A tryptophan sits on a loop of the BC1872 family protein from Priestia, with a phenylalanine beside it and a second tryptophan on a nearby strand. This aromatic cluster is part of our target site, along with greasy strand residues and a polar stretch leading into a helix. The binder is a 113-residue nanobody, numbered sequentially rather than by an antibody scheme.

The target: MENKEIDRLIIDKVLELPYHETEWFGYWVVLKEGQLSTLFSPSSNIQDAWIVLEKFKEKDFLYTVQNQVGGNYEVSLTDWGGMCSTFRGVNESLPLAICQASLKAKGIEIN

The starting nanobody: DVQLVESGGGLVQPGGSLRLSCAASESIFSLSNAAWYRQGPGEQRELVAVITSEGRTGYADSVKGRFTISRDNAKNMVYLLMSNLRPEDTAVYYCNRGFLTPWGQGTQVTVSS

In silico complex, binder last:
């Protein structure tokens, strides 16, 4: 799955915010009535990915971020307010590991 | 707590140039994507240019070839170099440095003969 589609799914399914697609390489998120944010690219930008992770913290998820032998990052999200399910993302890119765990928590698999 | 300060606007004749600057108070913004917007009289704020944290750029069709966005991460600055200015470029220009950053006051650019 390409990074642009991952970004779209994060905005649409995880953040549940209105957005606009641009011709060149990304999406803008609508933050207030008629206002646009800057480009939001959680699949490649760690600051944007961390915003996604903080949204789960606001919903009483517990999260971990840890490095692994071999250079990967593992991100886990655990829903303590529900069925206590744990959703994990593993990637050499921390932004992508965060996006993977986040989408799995919304029932969306990425390879 | 986070503050953005736009500067560099002014009155200029058609065909002229200006360089706008966007300063941020926190060095963490060197990791952010950034953009310039503009709002003309009675108009909605529109996207002008974008630069990613890695330096990739994009432009609205109305300014391609005339405007250049750039960044200096060591100084935590984002710039918009505007060349060959037209009366239609008259607007208040705003920078945005990330998803959670509030709008600044903007800087007025006026292009008139």

Every structure and binding change here is computed, and none is measured in the lab. Each mutant is built on the best design so far, the parent, and compared with it.

We begin with S32→D/V50→P/Y59→H, in CDR1 and CDR2. The starting nanobody has no reliable placement on the target, so the old residues have no known partners. The predicted call is that binding barely changes. The mutant is just as unsettled, which tells us little about these positions, and the parent stays.

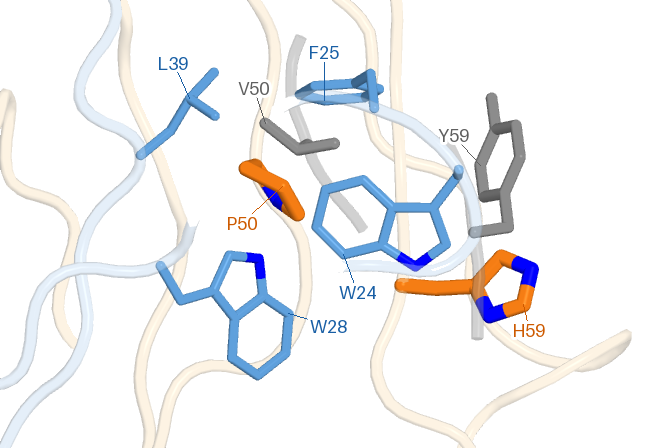
V50→P/Y59→H near target W24, F25, W28 and L39, with old side chains gray, new ones orange and target residues blue. Each close-up shows one of several predicted models, with close polar atoms joined by dashes; the text follows the consensus of the predictions, so the two can differ.

S53→Y/E54→R/R56→Q rewrites part of CDR2, again with no dependable contacts to start from. This mutant is expected to be less able to bind. It finds no clear pose either, so the structure offers no explanation, and it is dropped.

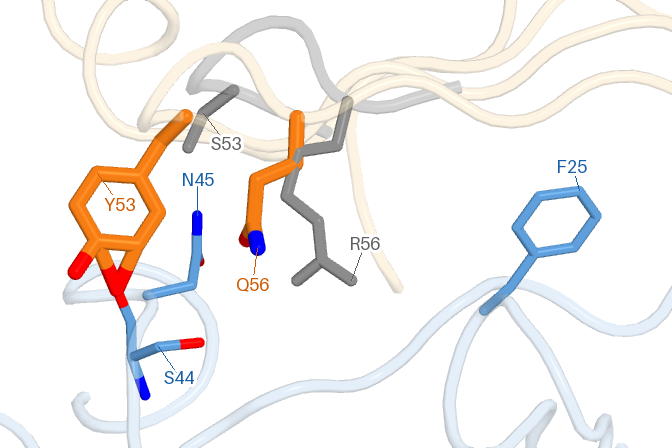
S53→Y/R56→Q with target F25, S44 and N45.

N96→K replaces a short polar residue at the base of CDR3, whose partners are likewise unknown. Predicted binding far surpasses the parent's. The nanobody now settles into a definite pose, with K96 against the target's L31. Lysine has a long hydrocarbon stem beneath its charge, which probably reaches a greasy surface that asparagine cannot. This becomes the parent.

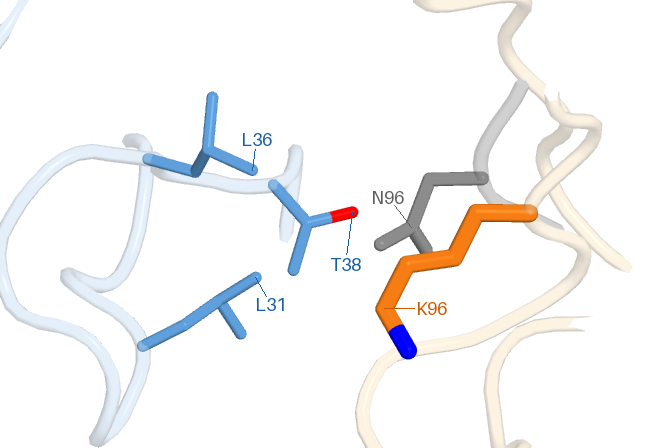
N96→K with target L31, L36 and T38.

G58→M/Y59→F lies in CDR2. G58 grazes the target's W24 and F25, and Y59 makes a backbone hydrogen bond to W24. Placed in the parent, the pair shifts predicted binding unfavorably. M58 leans on both rings, but F59 only brushes W24. The added packing may not make up for the missing bond, and we keep the parent.

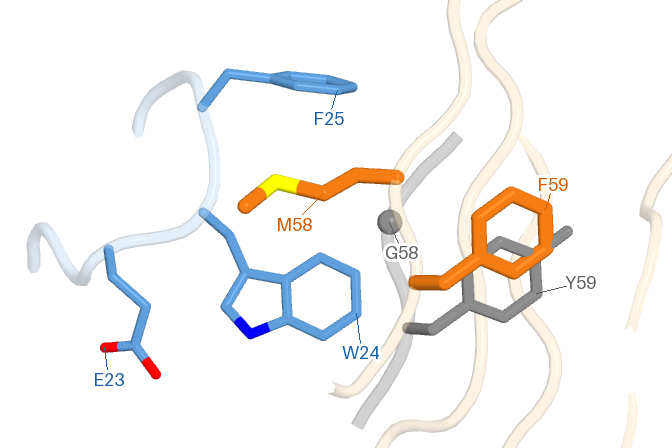
G58→M/Y59→F with target E23, W24 and F25.

Next is N33→G/G98→P. In CDR1, N33 rests on the target's L39 and hydrogen bonds to its S41 and D48, while G98 in CDR3 skims target Q47. The prediction is a large drop in binding. The pose dissolves and the mutant is discarded. Glycine removes a well-connected amide and proline constrains a flexible backbone, and either could be responsible.

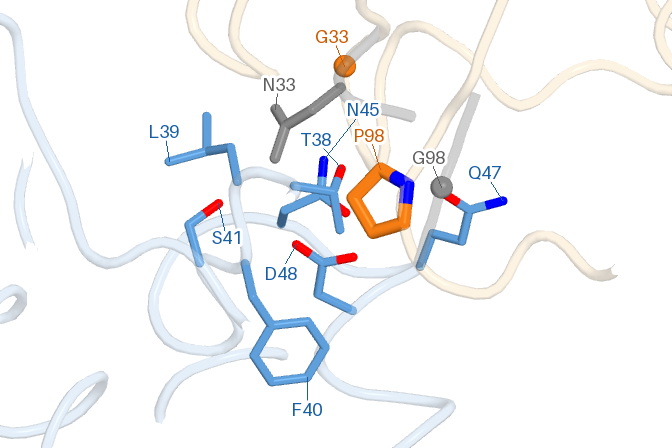
N33→G/G98→P laid onto the parent's pose, with target L39, S41, Q47 and D48.

L31→H changes a CDR1 leucine that touches the target's I46 and bonds through its backbone to target N45. The mutant is expected to bind about as well as before. H31 keeps the backbone bond, though the I46 contact goes, as does a bond from binder S53 to N45. The leucine side chain seems dispensable, but with no gain the parent stands.

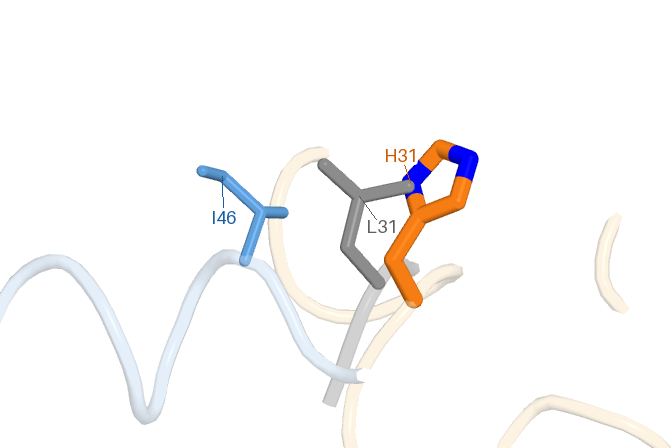
L31→H beside target I46.

In S53→D/T57→Y, the CDR2 serine hydrogen bonds to the target's N45 and the threonine lightly touches its F25. Modelled binding trails the parent's. D53 still bonds to N45, Y57 gets no better hold on F25, and the binder's framework R45 leaves target L36. A charge and a large ring apparently bring nothing new, so neither is kept.

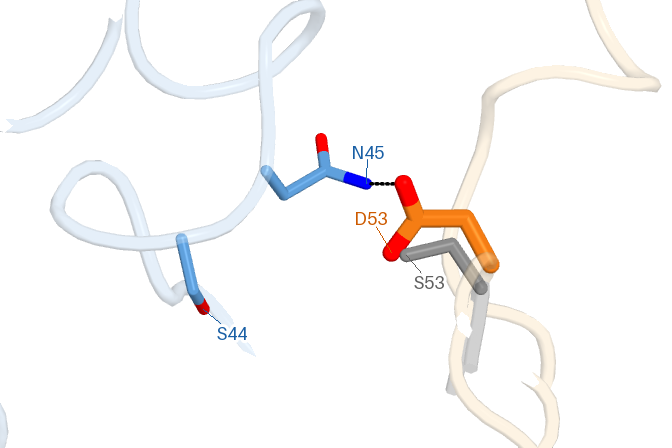
S53→D with target S44 and N45.

S53→G/R56→Q takes the same serine, with its bond to target N45, and an arginine that lies against target F25. Together they shift predicted binding favorably. Q56 still lies on F25, and G53 hardly touches N45, which now bonds to the binder's N33. Binder F99 loses target L31. Removing the serine may let N45 find a better partner, though the two mutations are not separated. Both enter the parent.

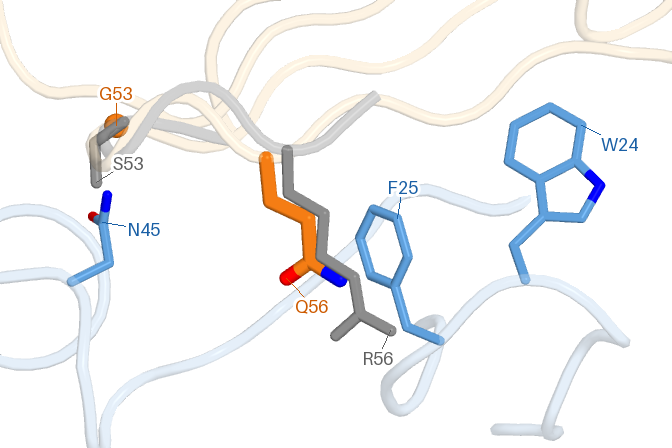
S53→G/R56→Q with target W24, F25 and N45.

Now consider E54→D/G98→R. Both old residues make only glancing contacts, E54 with target S44 and N45, and G98 with target Q47. The predicted call is sharply reduced binding. No stable pose survives, so the parent remains. Arginine may be too large for position 98, but the shortened acid at 54 could contribute.

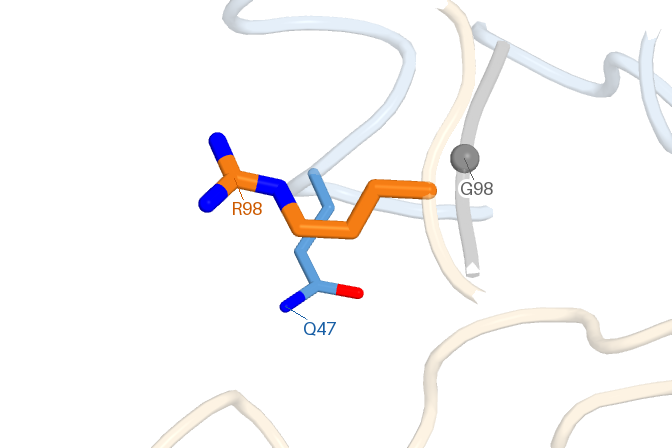
G98→R beside target Q47.

F29→N/F99→M exchanges two aromatic rings. F29 in CDR1 rests on the target's Q47 and W50, and F99 in CDR3 sits among its L17, T38, F40 and I51. This mutant is expected to be far less able to bind. M99 keeps most of that patch, trading L17 for V29, but N29 merely grazes Q47, and binder V50 loses target L39. Losing the ring at 29 is a plausible cause. We carry neither forward.

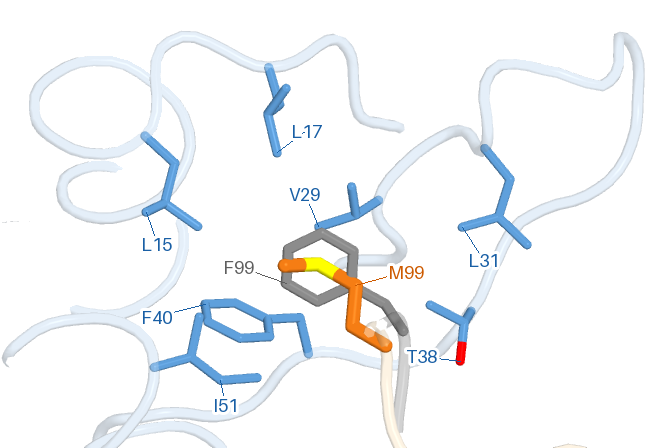
F99→M with target L17, V29, T38, F40 and I51.

F29→Y/G98→L revisits the ring on target Q47 and W50 and the glycine next to Q47. Predicted binding falls far behind the parent's. Y29 barely reaches Q47, and L98 only brushes target T38, D48 and I51. A new backbone bond from binder I28 to Q47 does not rescue the mutant. All three replacements of G98 belong to much weaker designs, suggesting little room there, although none comes alone.

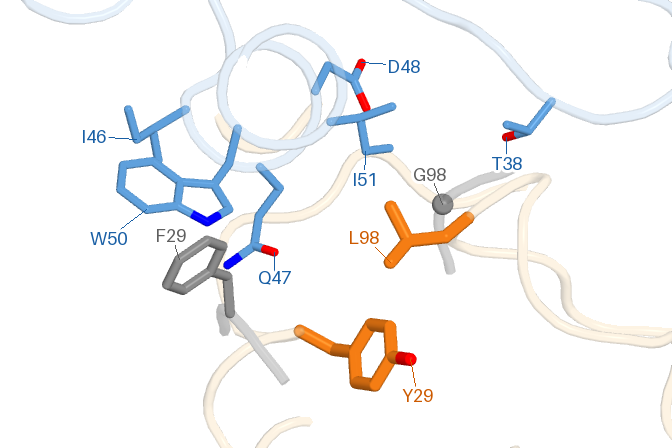
F29→Y/G98→L with target T38, Q47, D48, W50 and I51.

L31→F/A34→P/K96→N alters the leucine whose backbone bonds to target N45, a CDR1 alanine with no steady contact, and the lysine on target L31. The combination shifts predicted binding strongly downward. The pose is lost and the mutant set aside. Restoring the original asparagine could be enough to explain this, though proline may also distort the end of CDR1.

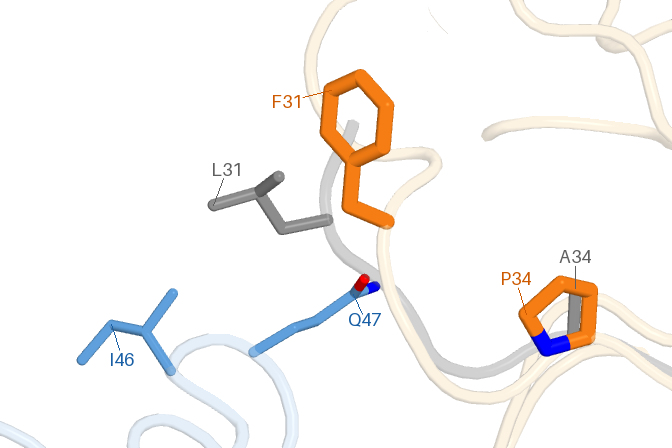
L31→F/A34→P with target I46 and Q47.

Then comes L31→H/Q56→R/F99→L. The binder's L31 bonds through its backbone to target N45, Q56 rests on target F25, and F99 contacts target L17, T38, F40 and I51. The prediction is enhanced binding. H31 and R56 preserve their contacts, while L99 nestles against target V29, T38 and F40. Binder Y59 regains its backbone bond to target W24, and K96 adds target T38, though F29 leaves target W50 and N33 loses target N45. Since histidine alone was neutral earlier, a better leucine fit is one possible reason, but no mutation can claim the credit. This is the new parent.

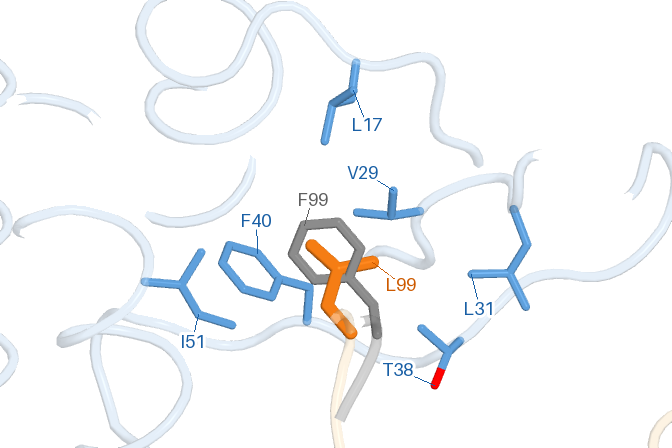
F99→L with target L17, V29, L31, T38, F40 and I51.

S32→G/V50→L/Y59→F involves a serine skimming target N45 and Q47, a valine set among target W24, F25, W28 and L39, and the tyrosine bonded to W24. The mutant is expected to bind much less well. G32 and L50 keep the same neighbors, but F59 again lacks the backbone bond, and binder K96 loses target T38. The larger leucine might crowd the aromatic cluster, or the tyrosine might help position the backbone. The parent is unchanged.

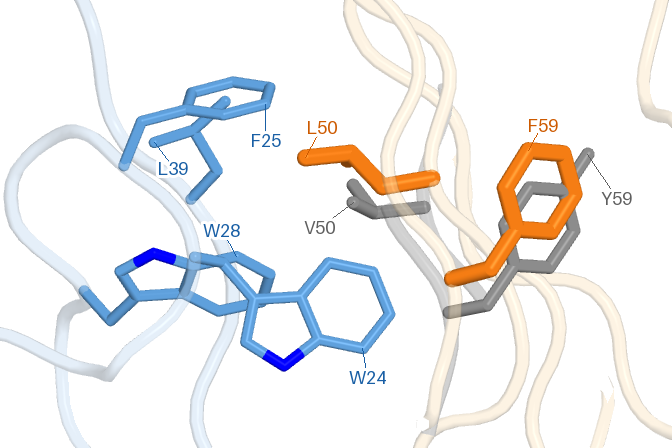
V50→L/Y59→F with target W24, F25, W28 and L39.

N33→H/K96→Q changes the asparagine contacting target L39, S41 and D48, and the lysine lying on target L31 and T38. Modelled binding trails the parent's by a wide margin. H33 keeps its contacts and adds target N45, and binder L99 reaches target I51, but Q96 only grazes its surroundings. Binder V50 loses target L39, and Y59 loses its bond to target W24. Another shorter amide at 96 is a reasonable suspect, and we keep the parent.

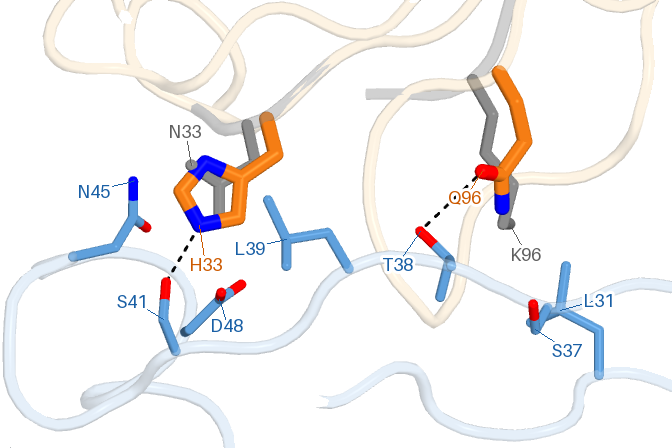
N33→H/K96→Q with target L31, T38, L39, S41, N45 and D48.

S32→E changes just the serine that lightly touches target N45 and Q47. It shifts predicted binding steeply for the worse. E32 touches them no more firmly, while distant contacts rearrange: binder L47 and V50 leave target W28, R45 leaves target L36, and others form. An acid near the target's D48 may nudge the whole nanobody, although the local contacts do not show this. The earlier aspartate at 32 had no pose to disturb. Serine stays.

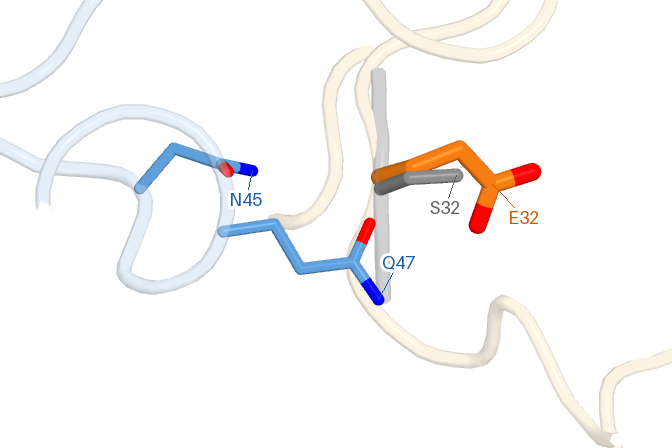
S32→E with target N45 and Q47.

In G58→R/Y59→D/L100→I, the glycine grazes target W24 and F25, the tyrosine bonds to W24, and the CDR3 leucine rests on target I51. The predicted call is reduced binding. R58 lies against both rings and I100 keeps I51, but D59 lacks the backbone bond and binder K96 loses target T38. Once more, filling position 58 does not seem to offset changing 59, and the mutant is dropped.

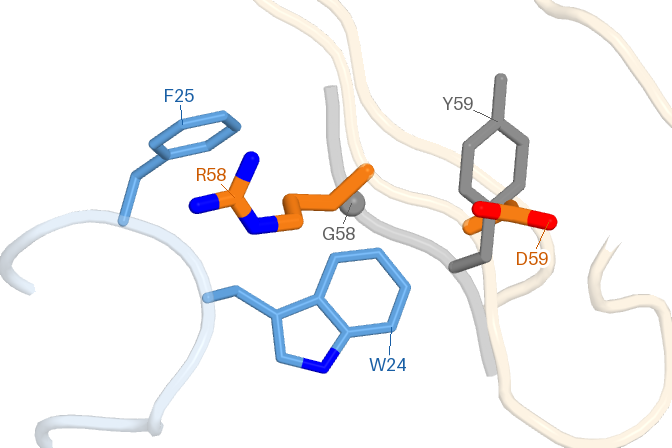
G58→R/Y59→D with target W24 and F25.

The best design is therefore the L31→H/Q56→R/F99→L mutant, which differs from the start by L31→H/S53→G/N96→K/F99→L. It has a well-defined modelled interface and is predicted to bind far better than the starting nanobody.

Its sequence: DVQLVESGGGLVQPGGSLRLSCAASESIFSHSNAAWYRQGPGEQRELVAVITGEGRTGYADSVKGRFTISRDNAKNMVYLLMSNLRPEDTAVYYCKRGLLTPWGQGTQVTVSS

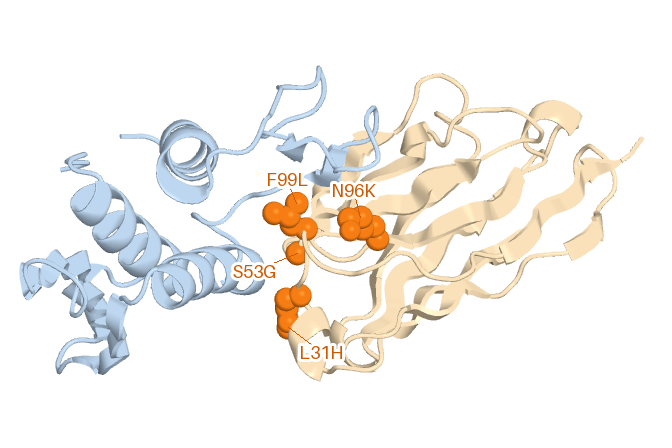
The final complex, with the target pale blue, the binder pale orange and side chains that differ from the start as orange spheres.

So what does this target want? The predictions most clearly favor lysine at binder position 96, its long stem lying over the target's L31 and T38. Nearby, they favor greasy residues at 99 and 100, covering target V29, T38, F40 and I51. The target's aromatic cluster is met by hydrophobic L47 and V50, with T52 and R56 on F25, and Y59 bonding through its backbone to W24. The binder's framework Y37, R45 and W103 gather around target L36.

On the polar side, the favored design has N33 bonding to target S41 and D48, backbone bonds from binder I28 and H31 to target Q47 and N45, and a glycine at 53.

The firmest things to avoid are asparagine at 96 and glutamate at 32. With less certainty, because those mutations come in groups, the predictions also favor keeping G98, F29 and Y59, and leaving position 58 small.